Designing an antibody against a PrcB C-terminal domain-containing protein

A surface that mixes charged and greasy side chains poses an awkward problem: a binder must cover the hydrocarbon without leaving nearby charges stranded away from water. The site on this PrcB C-terminal domain-containing protein from Galbibacter is such a surface. It includes a helix bearing lysines, valines and leucine, along with neighbouring strands and loops that carry acidic and polar groups.

The target sequence was: MFSCTEKKNNSEVIQPVEFSTLSQGDLNGNGDEGIEKSKLIITDKKVFTVLLSKMNTINDEVSPIPMVDFDENIVLAVFDDVKSHGGHSIDITKVTEQEDRFLVQIERLNTGGMLTVITQPYHLVMIPKTTKPIIFKEI

The starting binder, an antibody Fv with heavy and light variable domains, was: VH: QVQLQQSGAELMKPGASVKISCKATGYISEIDISEWVKQRPGHGLEWIGEIFPQLGFINYNEKFKGKATFTADTSSNTAYMQLSSLTSEDSAVYYCARVIFTPRGRMMYWGQGTSVTVSS VL: DIKMTQSPSSMYASLGERVTITCKASQDIENDLSWFQQKPGKSPKTLIYRTSNLMDGVPSRFSGSGSGQDYSLTISSLEYEDMGIYYCLQSSDLTPTFGSGTKLEIK

In silico complex, binder last:
């Protein structure tokens, strides 16, 4: 129904943003990759190359190396703390465009893993390039 | 508004070491790289290297390996460069720069320079 | 190391004149070239990164172009405040290298 009475025309227009996973899982180098808990907005090939080199310092966690055209795309990277057990994850689950920003939703899971392994959860995604501010929101 | 303040001029004897600081003030929100540049009188600019503290990354120009050492204190937003075994060739103005990557593009800021003079 | 050949080494130009400064790399640098301005006694100021991206606060009379090995900085209409030394910098490899500089003077 094309309604003309209650139509909102405001700054909170929300649209979904398609994103694709470049890599997700755990770093398995017992924290020796030297990557802190972080939420990164990567707009430059040099930064991305450095990040991948650090992630692959101990194990080839991201293989093959993803190719990203930074004239057209941005990479979002989220890293959790180093964990003493498995069963954790950190995920970008939703990206939405608002009038003045992009909102990136992050979700952490802990399924109570029983294996005593040192892991560091991460998620790398690619989104279309934007000049709007990018704000992370944890659920 | 980001501003970079470098430590003051240094008069040094040959064989000594000097440590130059570069403190950032203002809002620094994202990924940043500290870069170091040498300029001798009457010469151009020479790239020394860079430090990317958030990822534990340091990259030296081969010419300056063993001469320059980079460190950073992220809690004070300060980058450091130490020059060791000083000679007259090390007499120069040294600049720091901060490159910040944002969705709007790169933001790049320069310090005011630190003059190092190595006496004979 | 990638050698950057910057031309001219110095030049005189009149107010309002179009000025072009060039840098040639010894190999393809894939548009990873920046331009800097340095006034006497001052630190460098970044004008342009990745060939043509104008830094925030830099006047629109500055523009950059090029590809492969050949790059240019253009000032469309010269102003007194534009006097100084201009440097290019390639950042394509692990050891960025500066051009030798172009001194721009107003006659």
């Amino acid at each position: 129904m094309f309604s003309c009475t209650e139509k909102k025309n405001n700054s909170e227009v929300i649209q979904p943003v398609e994103f694709s996973t470049l890599s997700q899982g755990d770093l398995n180098g017992n924290g020796d990759e030297g990557i802190e808990k972080s939420k990164l907005i990567i707009t430059d090939k040099k930064v991305f190359t450095v990040l991948l080199s650090k992630m692959n310092t101990i194990n080839d966690e991201v293989s093959p190396i993803p190719m990203v055209d930074f004239d057209e795309n941005i990479v979002l990277a989220v890293f959790d703390d180093v964990k003493s057990h498995g069963g954790h994850s950190i995920d970008i689950t939703k990206v939405t465009e608002q009038e003045d920003r992009f909102l990136v939703q992050i979700e952490r899971l802990n399924t109570g893993g029983m294996l005593t392994v040192i892991t560091q959860p991460y998620h790398l995604v690619m989104i279309p390039k934007t000049t709007k501010p990018i704000i992370f929101k944890e659920i | 508004q980001v501003q970079l303040q470098q430590s003051g001029a240094e008069l040094m004897k040959p064989g000594a070491s000097v440590k130059i600081s570069c403190k950032a003030t203002g809002y620094i929100s994202e990924i940043d790289i500290s870069e170091w540049v040498k300029q001798r009188p009457g010469h151009g600019l020479e790239w020394i290297g860079e430090i990317f503290p958030q990822l534990g990354f340091i990259n030296y120009n081969e010419k300056f390996k063993g001469k320059a050492t980079f460190t950073a204190d992220t809690s004070s937003n300060t980058a450091y460069m130490q020059l060791s075994s000083l000679t007259s060739e090390d007499s120069a103005v040294y600049y720091c720069a901060r490159v910040i990557f944002t969705p709007r593009g790169r933001m790049m800021y320069w310090g005011q320079g630190t003059s190092v003079t190595v006496s004979s | 190391d990638i050698k950057m050949t910057q031309s001219p080494s110095s030049m005189y130009a009149s107010l309002g004149e179009r000025v072009t400064i060039t840098c040639k790399a010894s190999q393809d640098i894939e548009n990873d070239l920046s331009w800097f301005q340095q006034k006497p006694g001052k630190s460098p100021k970044t004008l342009i990164y990745r060939t043509s991206n104008l830094m925030d606060g830099v006047p629109s009379r500055f523009s950059g172009s090029g590809s492969g090995q050949d790059y240019s900085l253009t000032i469309s209409s010269l102003e007194y405040e534009d006097m100084g030394i201009y440097y290019c910098l390639q950042s394509s490899d692990l050891t960025p290298t500066f051009g030798s500089g172009t001194k721009l003077e107003i006659k």

Residues are numbered sequentially along each chain, not by an antibody convention. All structures and binding outcomes here were predicted from modelled interfaces, and none was measured. Each trial was made on, and compared with, the best design so far, called the baseline.

The first trial changed heavy-chain Phe52 to Val, heavy-chain Leu55 to Met and light-chain Arg50 to His. In CDR-H2, Phe52 had rested on target Val47 and Val50, while Leu55 had covered target Val50 and Leu51 and made a backbone hydrogen bond to Lys54. Arg50 had only grazed target Asp71. The modelled interface deteriorated, and the changes were dropped. In a shifted pose, Met55 kept the leucine's contacts and His50 hydrogen-bonded to Asp71, but Val52 had no steady partner. Losing the ring's reach to the helix is a plausible cause, though it was not tested alone.

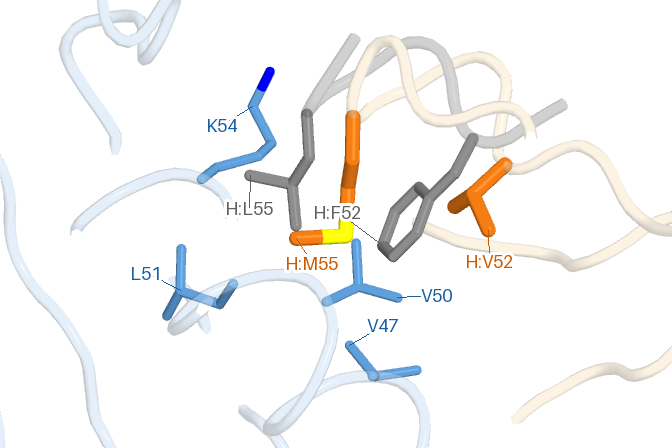
Heavy-chain Leu55 to Met and Phe52 to Val are shown with target Val47, Val50, Leu51 and Lys54, with old side chains gray, new ones orange and target residues blue. The close-ups each come from a single predicted structure, whose polar contacts are dashed; a bond that most other predictions lack is treated as absent in the text.

The second trial changed heavy-chain Ile31 to Ser, Phe57 to Leu and Phe101 to Arg. Ile31 had lain against target Val47, Phe57 against Val50, and Phe101 against Asp44 and Val47. By the model, this variant was far less likely to bind, and it was discarded. It could not be placed reliably on the target. Replacing both hydrophobic partners of Val47 with polar groups may have been costly, but the individual effects cannot be separated.

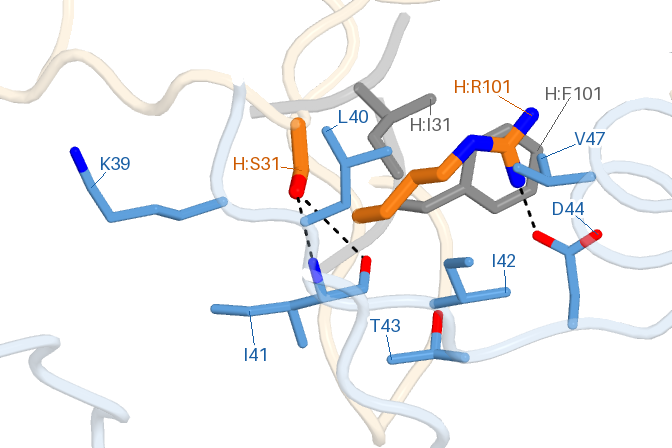
Heavy-chain Phe101 to Arg and Ile31 to Ser appear beside the target stretch from Lys39 to Asp44 and Val47.

The third trial changed light-chain Pro96 to Tyr in CDR-L3, where the proline had made no lasting contact with the target. The change was predicted to stabilize the complex, and this design became the baseline. Tyr96 packed against target Lys46 and hydrogen-bonded to it. Tyrosine probably suits lysine because its ring can lie along the hydrocarbon stem while its hydroxyl meets the charged tip. Elsewhere, heavy-chain Pro103 gained packing and a backbone hydrogen bond with target Lys129, while heavy-chain Arg104 lost its packing on target Thr131.

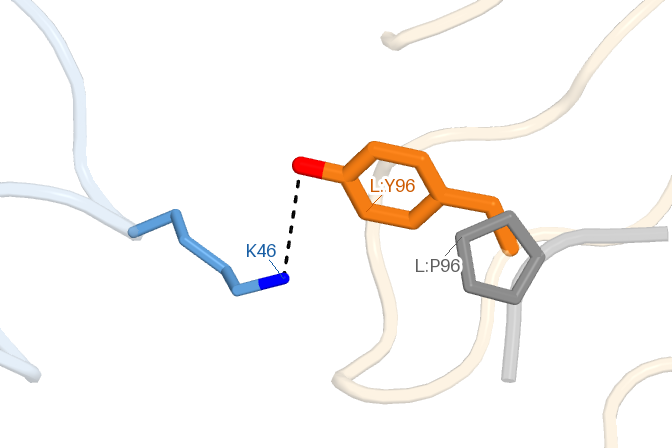
Light-chain Pro96 to Tyr is shown next to target Lys46.

The fourth trial combined heavy-chain Leu55 to Lys with light-chain Glu30 to Tyr and Tyr96 to Met. Leu55 had contacted target Val50, Leu51 and Lys54, Glu30 had formed a salt bridge with target Lys45, and Tyr96 had held Lys46. The modelled interface deteriorated sharply, so the baseline stood. The binder moved, leaving Lys55 just brushing target Leu40, Tyr30 on target Met67 and Met96 hardly reaching Lys46. Losing polar bonds to the helix lysines while bringing a positive charge near Lys54 could explain the size of the effect.

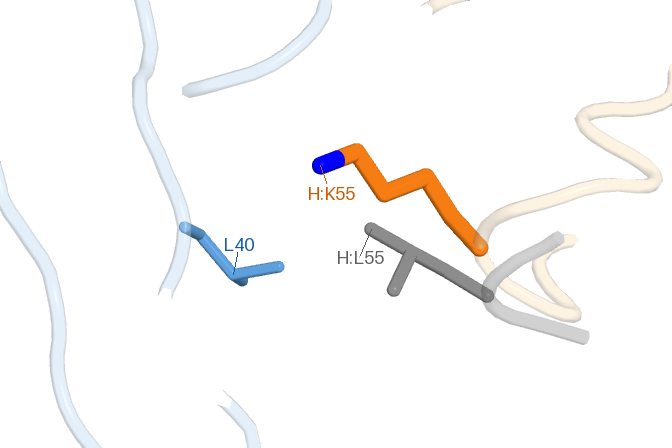
Heavy-chain Leu55 to Lys is shown with target Leu40, the old binder laid onto the new pose.

The fifth trial changed heavy-chain Pro103 to Val. This CDR-H3 proline had nestled among target Thr43, Ile74, Lys129, Thr130 and Thr131, with a backbone hydrogen bond to Lys129. Predicted binding was essentially unchanged, and proline was retained. Valine preserved that bond and the packing on Ile74, Lys129 and Thr131, although heavy-chain Leu55 lost its bond to target Lys54. A compact nonpolar side chain apparently served here without the proline ring.

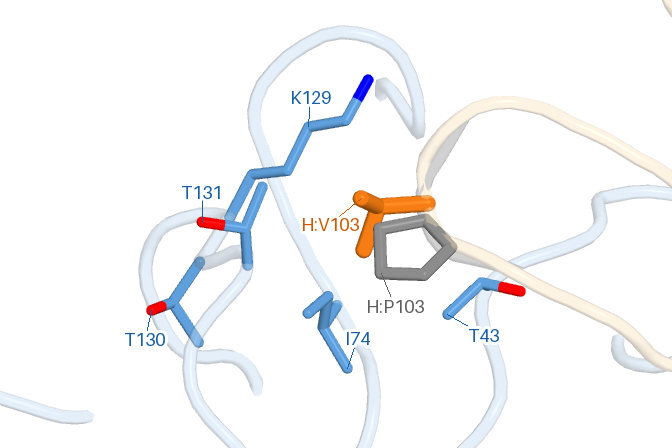
Heavy-chain Pro103 to Val is drawn among target Thr43, Ile74, Lys129, Thr130 and Thr131.

In the sixth trial, heavy-chain Phe101, which had spanned target Asp44 and Val47, was changed to Leu. The model judged the variant less likely to bind, and it was set aside. Leucine reached Val47 but not Asp44. Heavy-chain Ile31 also came off Val47, and the backbone hydrogen bonds of CDR-H2 rearranged. Since this was a lone change, it suggests that the broad ring supplied something that hydrophobicity alone did not.

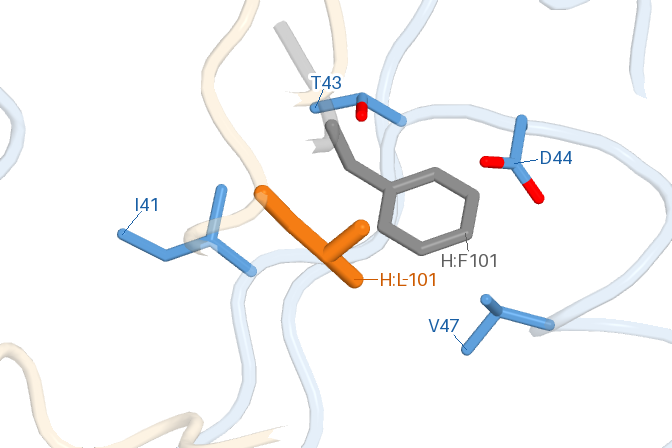
Heavy-chain Phe101 to Leu is shown with target Ile41, Thr43, Asp44 and Val47.

The seventh trial changed heavy-chain Leu55 to Phe, at the position covering target Val50, Leu51 and Lys54. The modelled interface neither improved nor deteriorated appreciably, so leucine stayed. The ring kept those contacts and the backbone hydrogen bond, and also reached Val47. There seemed to be room for a larger hydrophobe, but more contact did not bring a better prediction.

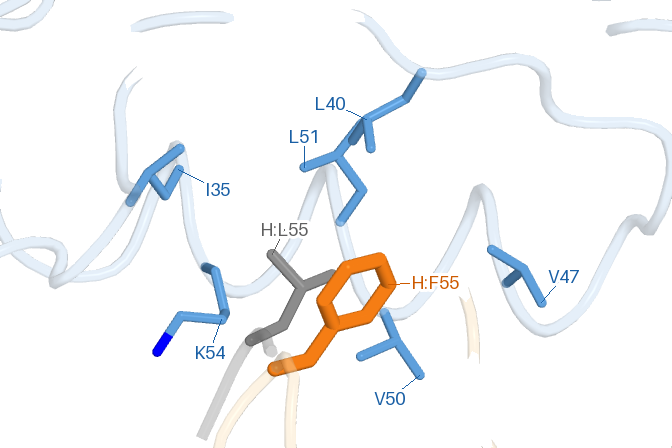
Heavy-chain Leu55 to Phe is shown near target Ile35, Leu40, Val47, Val50, Leu51 and Lys54.

The eighth trial changed heavy-chain Leu55 to Lys, Arg104 to Thr and Arg106 to Tyr. Leu55 had sat on the same helix patch, Arg104 had skimmed target Lys129, and Arg106 had packed against target Asp44 and formed a salt bridge with it. Together the changes were predicted to destabilize the complex greatly, and none was kept. No dependable pose emerged. Tyrosine could not replace the charge pairing with Asp44, and lysine was probably a poor match for the greasy patch, though either could have dominated.

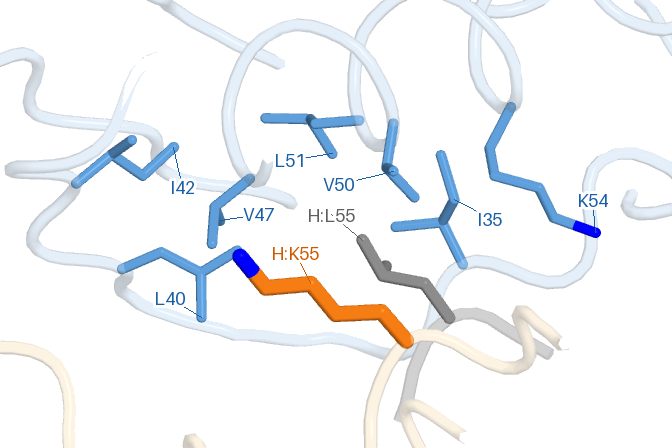
Heavy-chain Leu55 to Lys is shown with target residues including Val50, Leu51 and Lys54, the variant laid onto the earlier design's pose.

The ninth trial changed heavy-chain Pro103 to Ala, light-chain Arg50 to Ser and light-chain Asp93 to Thr. Pro103 had occupied its niche by target Ile74 and Lys129, Arg50 in this baseline had formed a salt bridge with target Asp71, and Asp93 had lightly touched target Lys46. Binding became much less likely, by the model, and the baseline held. The binder's position was too uncertain to assign contacts. Alanine may have underfilled a space that valine could occupy, and serine had neither the length nor the charge to replace arginine.

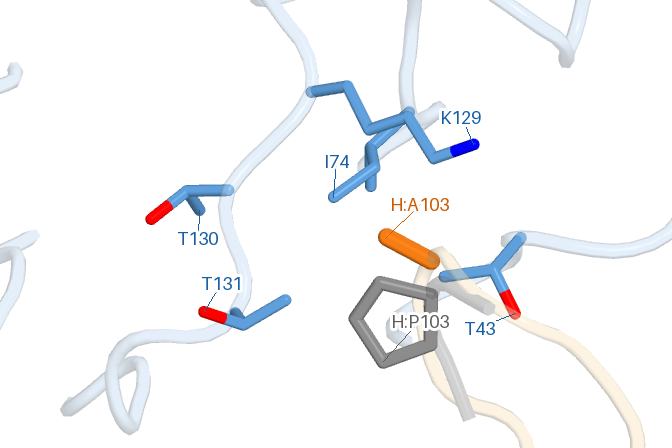
Heavy-chain Pro103 to Ala appears with target Thr43, Ile74, Lys129, Thr130 and Thr131.

The tenth trial changed heavy-chain Ile31 to Val, Glu50 to Tyr and Thr102 to Leu. These had respectively packed on target Val47, formed a salt bridge with Lys46 and made a backbone hydrogen bond to Thr43. A large deterioration of the modelled interface followed, and the variant was dropped. Again the model found no convincing arrangement. Removing the countercharge for Lys46 is a reasonable suspect, but the other changes may have contributed.

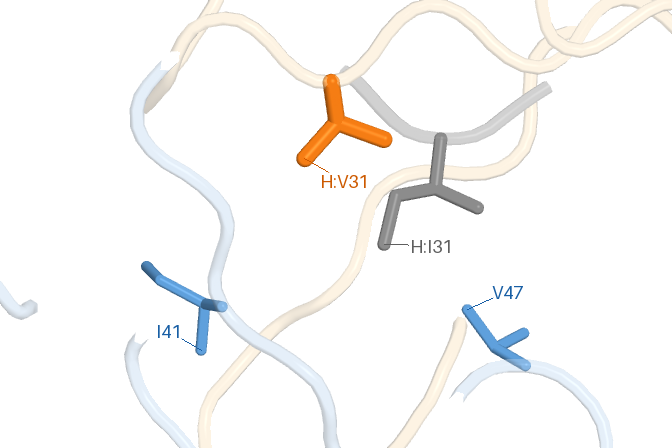
Heavy-chain Ile31 to Val is shown beside target Ile41 and Val47.

The eleventh trial changed light-chain Tyr96, the packing and hydrogen-bonding partner of target Lys46, to Arg. This was predicted to destabilize the complex, so tyrosine remained. Arg96 found no steady contact, and the pose slid, drawing CDR-H2 toward target Gly34, Ile35 and Glu36 and pulling heavy-chain Ile31 and Leu55 off the helix valines. Repulsion from Lys46 probably compounded the loss of the tyrosine's interactions.

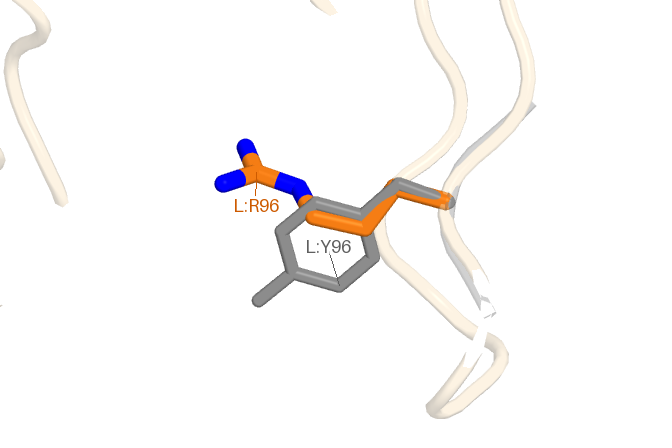
Light-chain Tyr96 to Arg is shown with the old binder laid onto the new pose and no target residue close enough to draw.

The twelfth trial changed heavy-chain Phe57 to Pro, light-chain Asp93 to Pro and light-chain Leu94 to Phe. Phe57 had leaned on target Val50, while the light-chain pair had only fringed Lys46. The variant was about as likely to bind as the baseline, by the model, and was not adopted. Pro57 still met Val50, Pro93 remained marginal and Phe94 packed on target Thr49, while some heavy-chain packing elsewhere disappeared. These positions may be tolerant, or gains and losses may have cancelled.

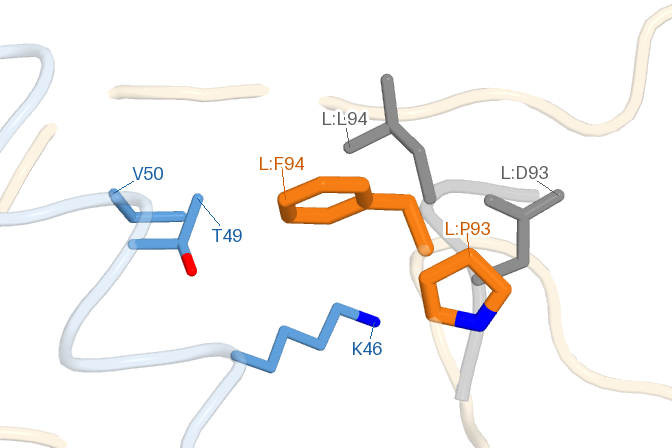
Light-chain Leu94 to Phe and Asp93 to Pro are drawn with target Lys46, Thr49 and Val50.

The thirteenth trial changed heavy-chain Glu30 to Asp, heavy-chain Ile33 to Val and light-chain Leu33 to Val. None had a steady target contact in the baseline. The modelled interface improved, and all three were carried forward. Asp30 just reached target Lys39, neither valine engaged the target, and heavy-chain Leu55 lost its packing on target Leu51. These contacts do not explain the gain, though shorter side chains might have let the loops settle differently.

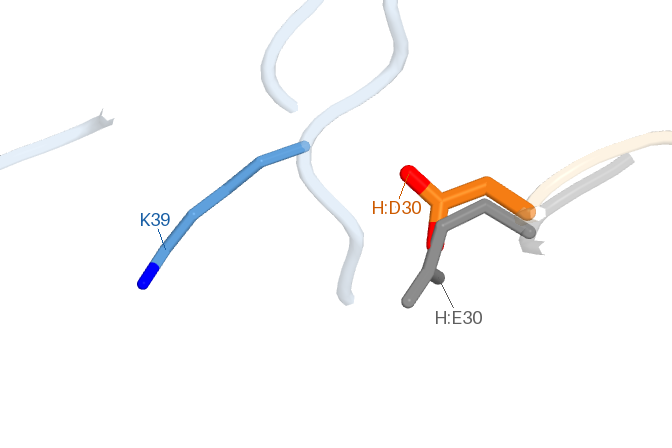
Heavy-chain Glu30 to Asp is shown near target Lys39.

The fourteenth trial changed heavy-chain Pro53 to Ile, Arg104 to Lys and Met108 to Phe. Pro53 and Met108 had not steadily engaged the target, and Arg104 had only brushed target Lys129 and Thr131. The set was predicted to stabilize the complex and became the baseline. Ile53 and Phe108 made no lasting target contact and Lys104 remained peripheral, but heavy-chain Phe52 gained packing on target Val50. An indirect adjustment of the loops is possible, with no single change identifiable as the cause.

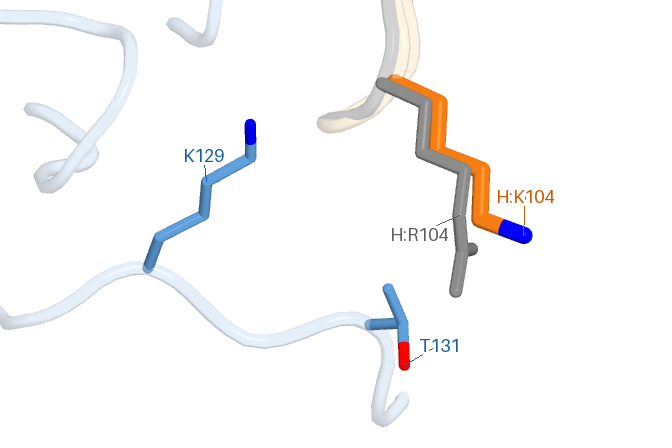
Heavy-chain Arg104 to Lys is shown with target Lys129 and Thr131.

That design was the best overall, with a confidently modelled interface and a far greater predicted likelihood of binding than the start. It carried heavy-chain Asp30, Val33, Ile53, Lys104 and Phe108, and light-chain Val33 and Tyr96.

Its sequence was: VH: QVQLQQSGAELMKPGASVKISCKATGYISDIDVSEWVKQRPGHGLEWIGEIFIQLGFINYNEKFKGKATFTADTSSNTAYMQLSSLTSEDSAVYYCARVIFTPKGRMFYWGQGTSVTVSS VL: DIKMTQSPSSMYASLGERVTITCKASQDIENDVSWFQQKPGKSPKTLIYRTSNLMDGVPSRFSGSGSGQDYSLTISSLEYEDMGIYYCLQSSDLTYTFGSGTKLEIK

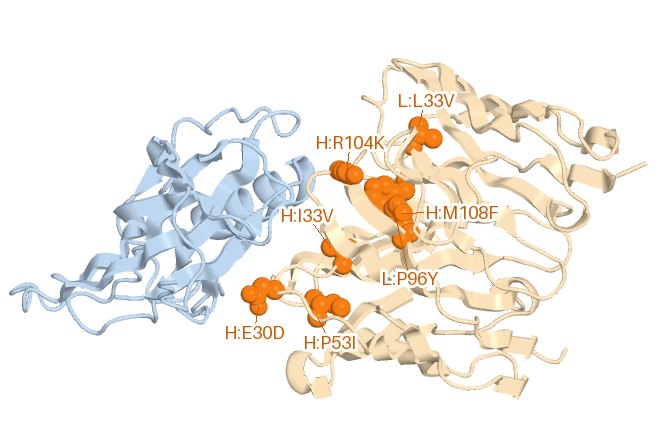
The whole final complex is shown with the target pale blue, the binder pale orange and the side chains that differ from the start as orange spheres.

For this target, the predictions favor hydrophobic cover over the helix, bordered by matched charges. Target Val47 and Val50 were covered by heavy-chain Ile31, Phe52, Phe57 and Phe101, with the clearest evidence for an aromatic ring at 101. Heavy-chain position 55 accepted Leu or Phe beside target Lys54, and position 103 accepted Pro or Val beside target Lys129. Target Lys46 was best served by light-chain Tyr96 together with heavy-chain Glu50. Heavy-chain Arg106 and light-chain Arg50 paired with target Asp44 and Asp71, and heavy-chain Thr102 made a backbone hydrogen bond to target Thr43, although none was tested alone. The predictions argue against a positive charge at light-chain 96 or leucine at heavy-chain 101 and, less directly, against lysine at heavy-chain 55, shrinking heavy-chain Phe52 or removing the salt bridges. Positions with little or no target contact also deserve exploration, since grouped changes there improved the modelled interface.